User: The target is an HPr domain-containing protein from Eubacteriales, and the binder is a nanobody.

Target sequence: MSKKELVVGTSLVERPIAMLVQTAGRYASELHLQMDNKNINLKSIMGVISIGNLVGHDVVISADGPDEEEALEAIVEFLS

Starting nanobody: EVQLVESGGGLVQTGGSLRLSCTASGSISSFLAMGWYRQVPGTQYELVAGISSGGMTIYEDSVKGRFTISRDNAKNTLYLQMNSLKPEDTGMYYCAGYIRSSDEDSWGQGTQVTVSS

Computed backbone of the complex, before any changes:
Amino acid sequence: MSKKELVVGTSLVERPIAMLVQTAGRYASELHLQMDNKNINLKSIMGVISIGNLVGHDVVISADGPDEEEALEAIVEFLS
Amino acid sequence: EVQLVESGGGLVQTGGSLRLSCTASGSISSFLAMGWYRQVPGTQYELVAGISSGGMTIYEDSVKGRFTISRDNAKNTLYLQMNSLKPEDTGMYYCAGYIRSSDEDSWGQGTQVTVSS
């Protein structure tokens, strides 16, 4: 399992939430986003919708699986 | 385990309207978000609309201005009002919801919407 903390950048203003979930779906690893006390599955559009506005918030991304390092890097870049 | 059941689908002419309903075996207030997907068989599922527990809504671009998603916690029902329907809106429509404990979407069995030209 690999984790990375970041502040979500303004790139999400220009990108649909569906693209984030689609990117997560490319990887075999489990992918979760934690913000405050919420921890949601990045492969669920409804999960991402449930967390609300991400821009400017501190989040922790976790990846667990055979491609976890590549998956984590891709999601962190997407949210930067 | 929460079950979701859709209703309200059917055959309608281009320009017509339908209102889809979705009920849950438990309270819909327990879902952190709910929404609707659609699929033409043999294709990928497509998000149509979603709504968070806080009331934030999201729509797929092709349905904006025509479809309205809403929740009525008192009636324990999620709705999708579909106006100005087009043949390309034809598909199986699924109610879905996200509960923290399951960490995955719960899905209904679907209701068919067919829009004739």

Expert: All structures and binding changes here are computational predictions, unconfirmed by measurement.

User: In the binder's CDR3 loop, Asp105 hydrogen-bonds to target Ser44 and rests against target Met46. Does p.Asp105Ile favour binding or disfavour it?

Expert: It strongly disfavours predicted binding, and the variant cannot be placed reliably on the target. Isoleucine's side chain cannot hydrogen-bond to the serine, which probably contributes. The starting design remains the incumbent, the best so far.

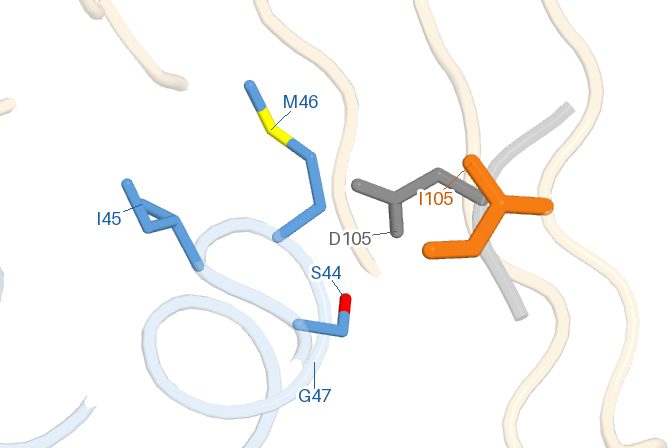
The p.Asp105Ile variant is overlaid on the earlier pose, with the old side chain gray, the new one orange and target Ser44, Ile45, Met46 and Gly47 blue. Each close-up shows one of several predicted models, with close polar atoms joined by dashes; only those that persist from model to model count as bonds in the text.

User: Met34 in CDR1 grazes target Met46, while Ile99 in CDR3 has no lasting target contact. Does p.Met34Ile + p.Ile99Leu represent an improvement in binding?

Expert: Yes, a predicted improvement, and both replacements enter the incumbent. Their contacts are unchanged, while binder Asp105 stops resting against target Met46. These contacts do not explain the gain, and neither replacement can be credited alone.

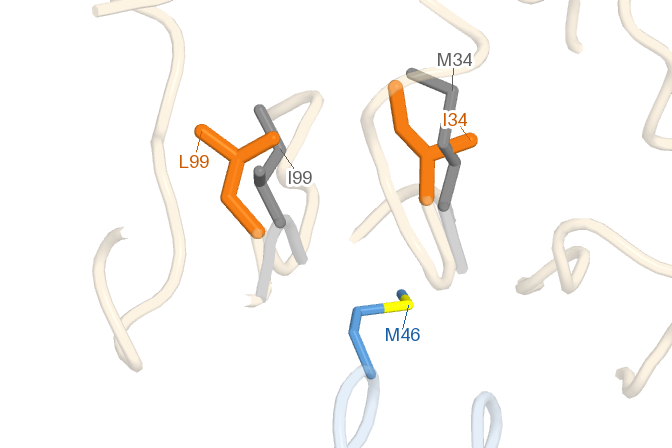
The p.Met34Ile + p.Ile99Leu replacements are shown with target Met46.

User: Gly35 in CDR1 just brushes target Met46. Would swapping the incumbent for the p.Gly35Ala variant improve our hit?

Expert: No, it is a large predicted setback, so glycine stays. No dependable binding arrangement emerges. Alanine adds only a methyl group, suggesting that there is very little room here or that the backbone needs glycine's flexibility.

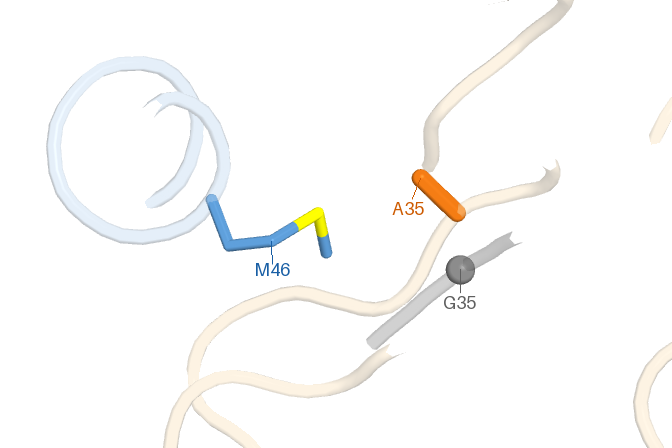
The p.Gly35Ala replacement is shown with target Met46.

User: Asp103 in CDR3 touches and hydrogen-bonds to target His32, and its backbone hydrogen-bonds to target Asn41. Explain what p.Asp103Gly does to binding.

Expert: It leaves predicted binding about the same, and the incumbent stays. Glycine keeps only a faint contact with target Asn41, so the aspartate's bonds seem to bring little net benefit.

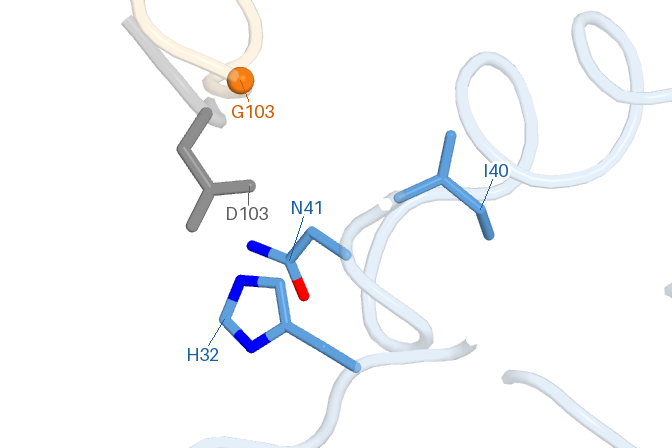
The p.Asp103Gly replacement appears with target His32, Ile40 and Asn41.

User: Tyr98 in CDR3 lies against target Ile40, Asn41, Ser44, Met46 and Gly47, and hydrogen-bonds to the Asn41 backbone. Binder Asp103 still engages target His32 and Asn41. Does p.Tyr98Trp + p.Asp103Trp favour binding or disfavour it?

Expert: It heavily disfavours modelled binding and is dropped. The variant has no trustworthy placement. Tryptophan may be too bulky for the tyrosine's site, although either replacement could be responsible.

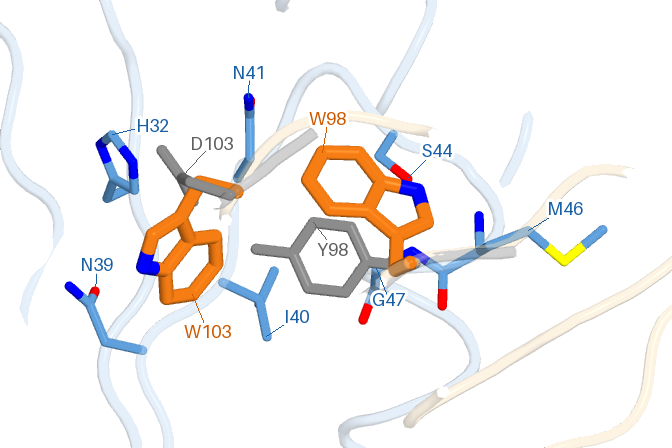
The p.Tyr98Trp + p.Asp103Trp variant is overlaid on the earlier pose, near target His32, Ile40, Asn41 and Met46.

User: Leu32 in CDR1 lightly touches target Ser50. Is p.Leu32Thr an improvement in binding?

Expert: No, a predicted regression, so the incumbent stands. Threonine does gain a hydrogen bond to target Ser50, and the contacts therefore leave the loss unexplained. In general, a new hydrogen bond need not repay the cost of taking its partners out of water.

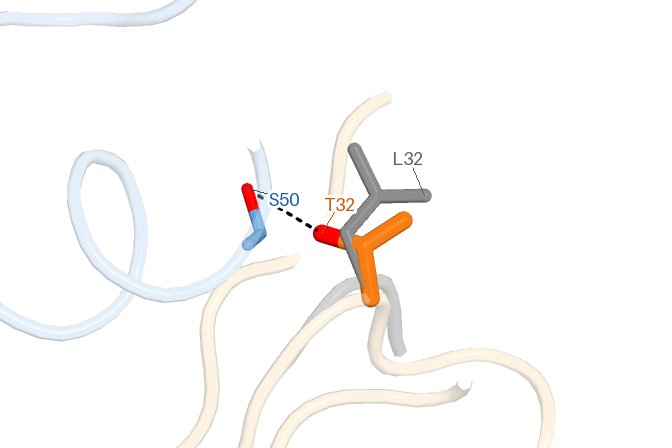
The p.Leu32Thr replacement is shown with target Ser50.

User: Binder Gly35 still only grazes target Met46. Would moving to p.Gly35Trp improve our hit?

Expert: No, the prediction is a severe setback, and glycine is kept. The nanobody finds no convincing position on the target. As with alanine, crowding or backbone strain is plausible, and a large aromatic surface does not appear to compensate.

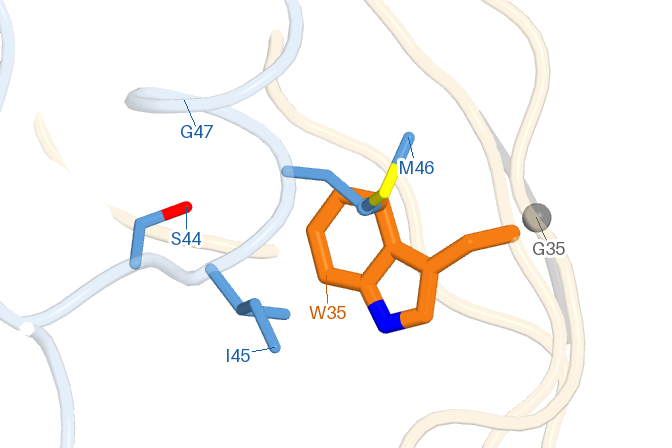
The p.Gly35Trp replacement appears with target Ser44, Ile45, Met46 and Gly47.

User: Ala33 in CDR1 nestles against target Met46, Ile49 and Ser50, while binder Tyr98 covers the target patch around Asn41 and Met46. Explain what p.Ala33Asn + p.Tyr98Trp does to binding.

Expert: It greatly impairs predicted binding and is not kept. No reliable contacts can be assigned. Asparagine brings a larger, polar group to a mostly hydrophobic spot, and tryptophan enlarges an already well-surrounded ring. Either could spoil the fit.

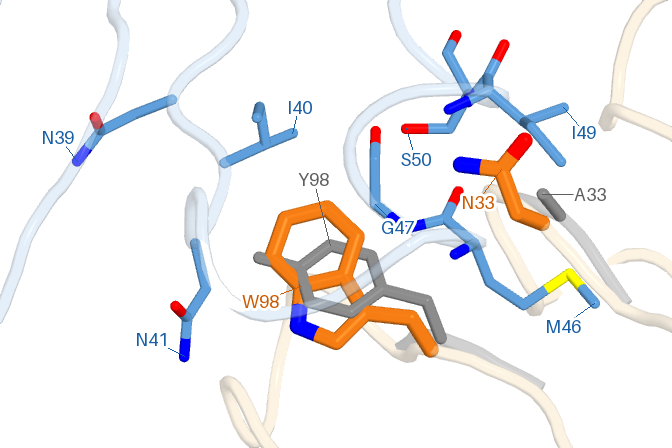
The p.Ala33Asn + p.Tyr98Trp variant is overlaid on the earlier pose, near target Asn41, Met46, Ile49 and Ser50.

User: Back at binder Gly35, with its slight contact to target Met46, does p.Gly35Met favour binding or disfavour it?

Expert: It sharply disfavours computed binding, leaving the incumbent in place. The bound arrangement is again uncertain. Flexible methionine fares like small alanine and bulky tryptophan, which suggests that having a side chain at all is the difficulty.

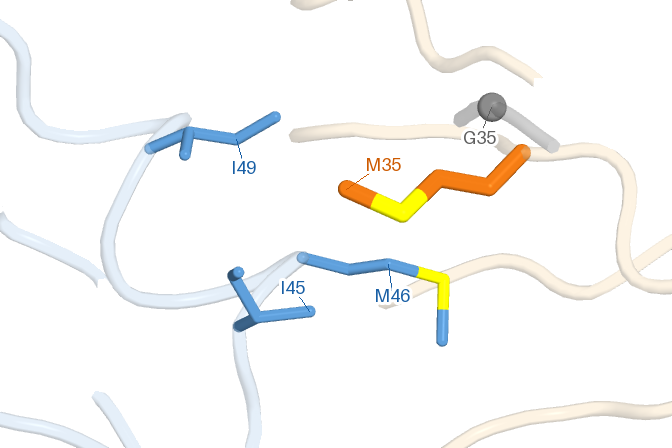
The p.Gly35Met replacement is shown with target Ile45, Met46 and Ile49.

User: Ser52 in CDR2 only skims target Ile49 and Ser50. Does p.Ser52Asn represent an improvement in binding?

Expert: Yes, a predicted improvement, and Asn52 joins the incumbent. It settles against both target residues and hydrogen-bonds to the backbone of Ile49. The longer amide side chain probably spans a gap that serine cannot.

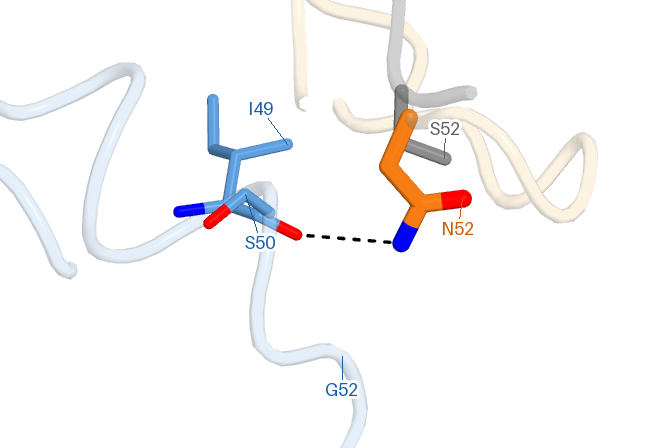
The p.Ser52Asn replacement appears with target Ile49, Ser50 and Gly52.

User: Binder Asn52 now makes those contacts, and binder Gly35 still brushes target Met46. Would swapping the incumbent for p.Gly35Asn + p.Asn52His improve our hit?

Expert: No, a major setback is predicted, and neither is adopted. The complex cannot be modelled with confidence. Given the earlier variants, losing the glycine could be enough, so this says little about histidine at position 52.

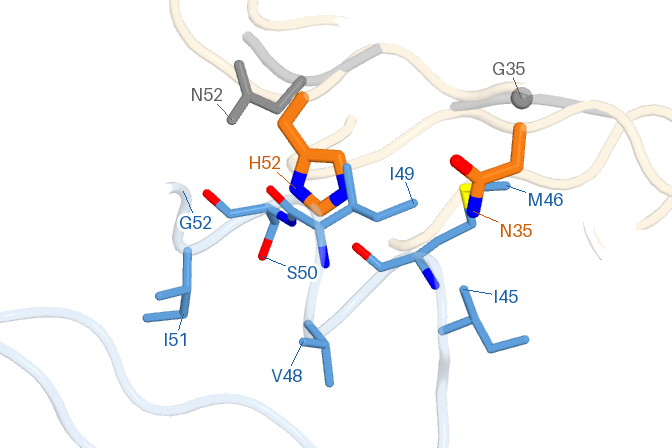
The p.Gly35Asn + p.Asn52His variant is overlaid on the earlier pose, near target Met46, Ile49, Ser50 and Gly52.

User: Binder Leu32 still makes only glancing contact with target Ser50. Explain what p.Leu32Asp does to binding.

Expert: It enhances predicted binding and is carried forward. Aspartate itself hardly touches target Ser50, but Arg100 in CDR3 now lies against target Lys38 and Ile40, close to the lysine's like charge. The added negative charge may help position the arginine or ease that repulsion, which neutral threonine would do less well.

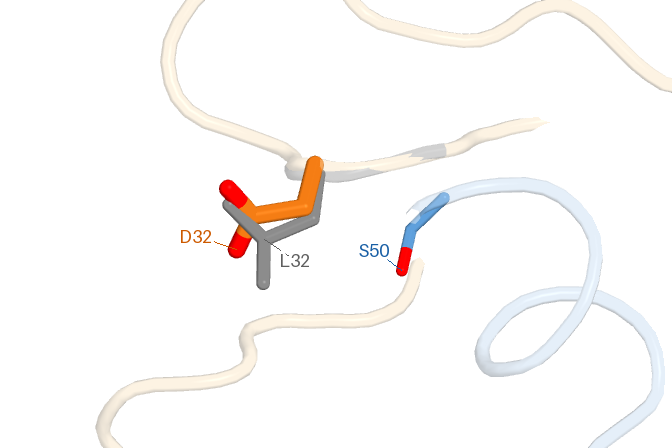
The p.Leu32Asp replacement is shown with target Ser50.

User: Ile28 in CDR1 has no persistent contact with the target. Does p.Ile28Leu favour binding or disfavour it?

Expert: Neither, it seems from the prediction, so the incumbent keeps isoleucine. Leucine also stays off the interface, where exchanging similar hydrophobic residues probably matters little.

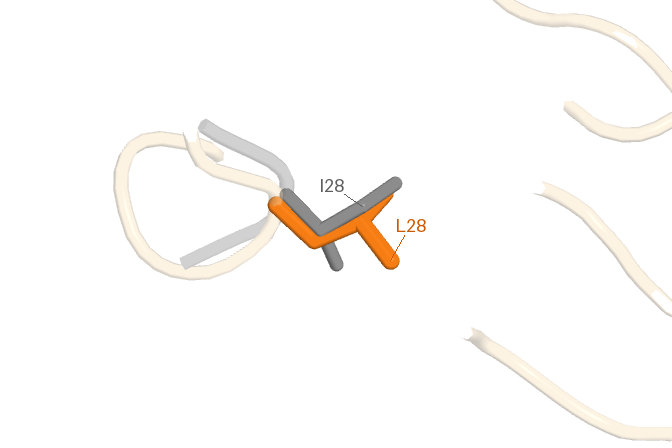
The p.Ile28Leu replacement has no target residue near enough to be drawn.

User: In the current incumbent, Asp103 touches and hydrogen-bonds to target His32. Is p.Asp103Gly an improvement in this setting?

Expert: No; predicted binding is neither better nor worse, and aspartate stays. Glycine gives up target His32 and makes a backbone hydrogen bond to target Asn41. Once again, the side chain looks dispensable.

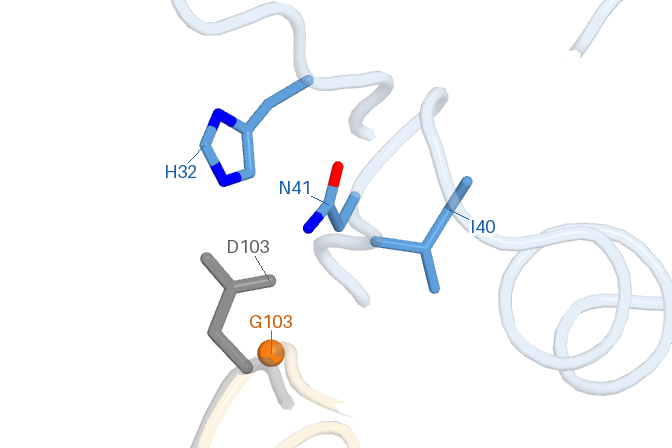
The p.Asp103Gly replacement is shown with target His32, Ile40 and Asn41.

User: Ile58 in CDR2 contacts target Ile17 and Ile49. Binder Arg100 lies against target Lys38 and Ile40 and hydrogen-bonds to the side chain and backbone of target Ser50. Would switching to p.Ile58Val + p.Arg100Leu improve our hit?

Expert: No, it is a large computed setback, and the incumbent holds. Valine keeps target Ile49 but loses Ile17. Leucine keeps target Lys38 and Ile40 but loses the bonds to Ser50. Among other shifts, binder Tyr98 loses target Ile40 and its bond to the Asn41 backbone. These losses probably outweigh any relief from charge repulsion, though the replacements' effects cannot be separated.

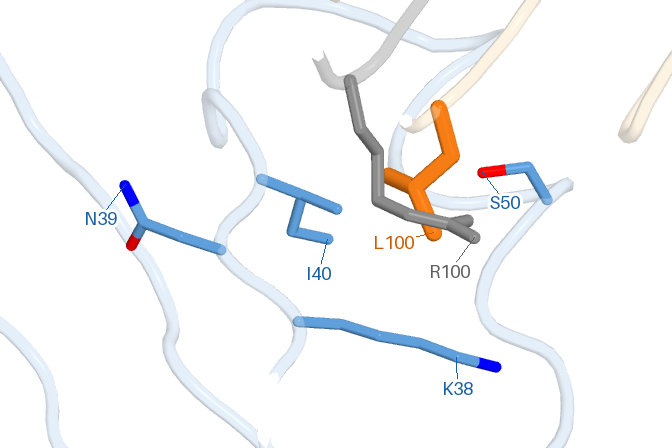
The p.Arg100Leu replacement appears with target Lys38, Asn39, Ile40 and Ser50.

User: Binder Tyr98 holds its broad patch and its bond to the backbone of target Asn41, while binder Asp103 engages target His32. Explain what p.Tyr98Val + p.Asp103Ser does to binding.

Expert: It severely impairs modelled binding and is discarded. Valine touches only target Met46 and Ser50, and serine touches target Asn39. Other contacts rearrange, and binder Asp32 gains a salt bridge to target Lys38 without rescuing the variant. Since position 103 tolerates glycine, losing the tyrosine's ring and hydrogen bond is the likelier cause, though it is not isolated here.

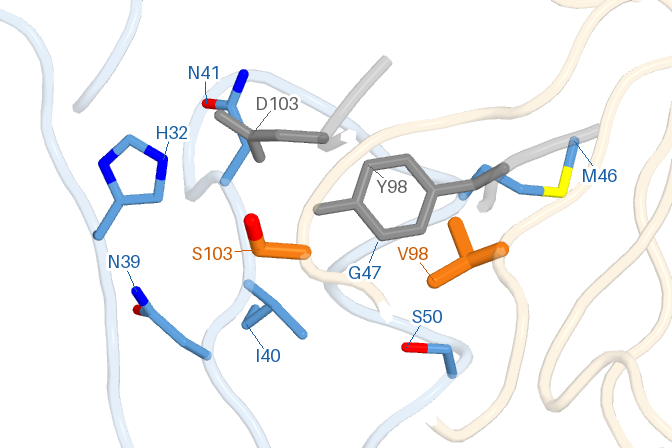
The p.Tyr98Val + p.Asp103Ser replacements are shown with target His32, Asn39, Asn41, Met46 and Ser50.

User: Binder Arg100 contacts target Lys38, Ile40 and Ser50, and binder Asp105 hydrogen-bonds to target Ser44. Does p.Arg100Gln + p.Asp105Glu favour binding or disfavour it?

Expert: It strongly disfavours predicted binding, so neither is kept. Glutamine retains the arginine's partners but loses the bond to the backbone of target Ser50. Glutamate still bonds to target Ser44 and also touches Met46, while binder Tyr98 loses its close fit against target Asn41 and Ser44. The longer acid may displace the tyrosine, or the shorter glutamine may anchor the loop less well.

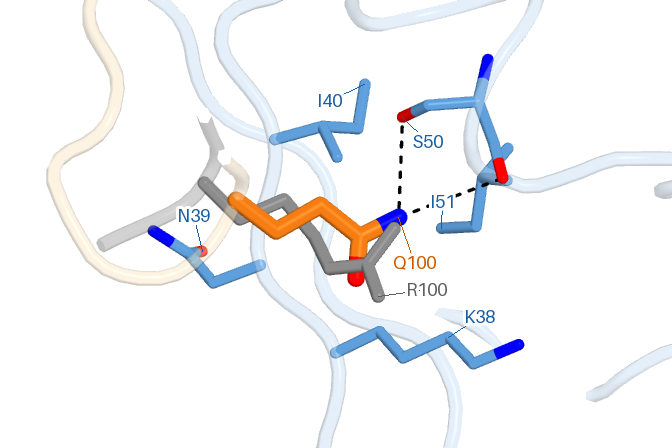
The p.Arg100Gln replacement appears with target Lys38, Ile40 and Ser50.

User: Which design comes out best overall?

Expert: It carries p.Leu32Asp + p.Met34Ile + p.Ser52Asn + p.Ile99Leu and is predicted to bind far better than the start, with moderate confidence in the modelled interface.

Final nanobody: EVQLVESGGGLVQTGGSLRLSCTASGSISSFDAIGWYRQVPGTQYELVAGINSGGMTIYEDSVKGRFTISRDNAKNTLYLQMNSLKPEDTGMYYCAGYLRSSDEDSWGQGTQVTVSS

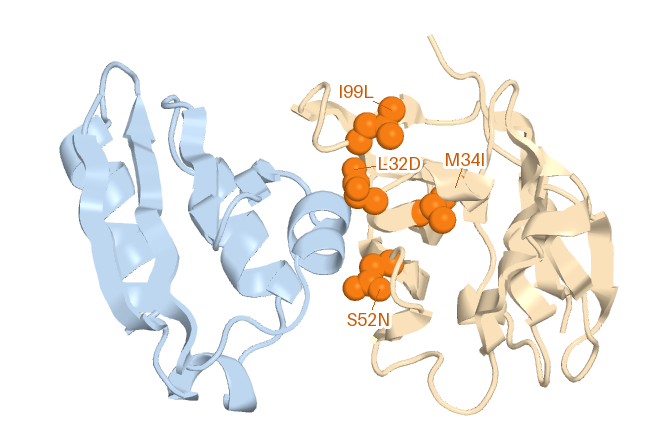
The whole final complex shows the target in pale blue, the binder in pale orange and the side chains that differ from the start as orange spheres.

User: What does this target want from a binder?

Expert: The predictions favour hydrophobic cover for the target's helical Ile17, Ile45, Met46 and Ile49, supplied by binder Ala33 and Ile58 and framework Tyr37 and Leu47. Around this, they favour hydrogen-bonding side chains of suitable reach: binder Tyr98 lying broadly on the target and bonding to its Asn41 backbone, Asn52 reaching the target's Ile49 backbone, Arg100 meeting target Ser50, and Asp105 meeting target Ser44. Support for the tyrosine and arginine comes from contacts and paired replacements only.

They also favour binder Asp32 and the Ile34 and Leu99 pair, which seem to help indirectly. Binder position 103 tolerates glycine and position 28 tolerates leucine, without gain.

In the binder, the predictions argue against adding a side chain at Gly35, and against threonine at 32 or isoleucine at 105. They also counsel caution in resizing Tyr98 or shortening Arg100, since every variant that does so fares much worse.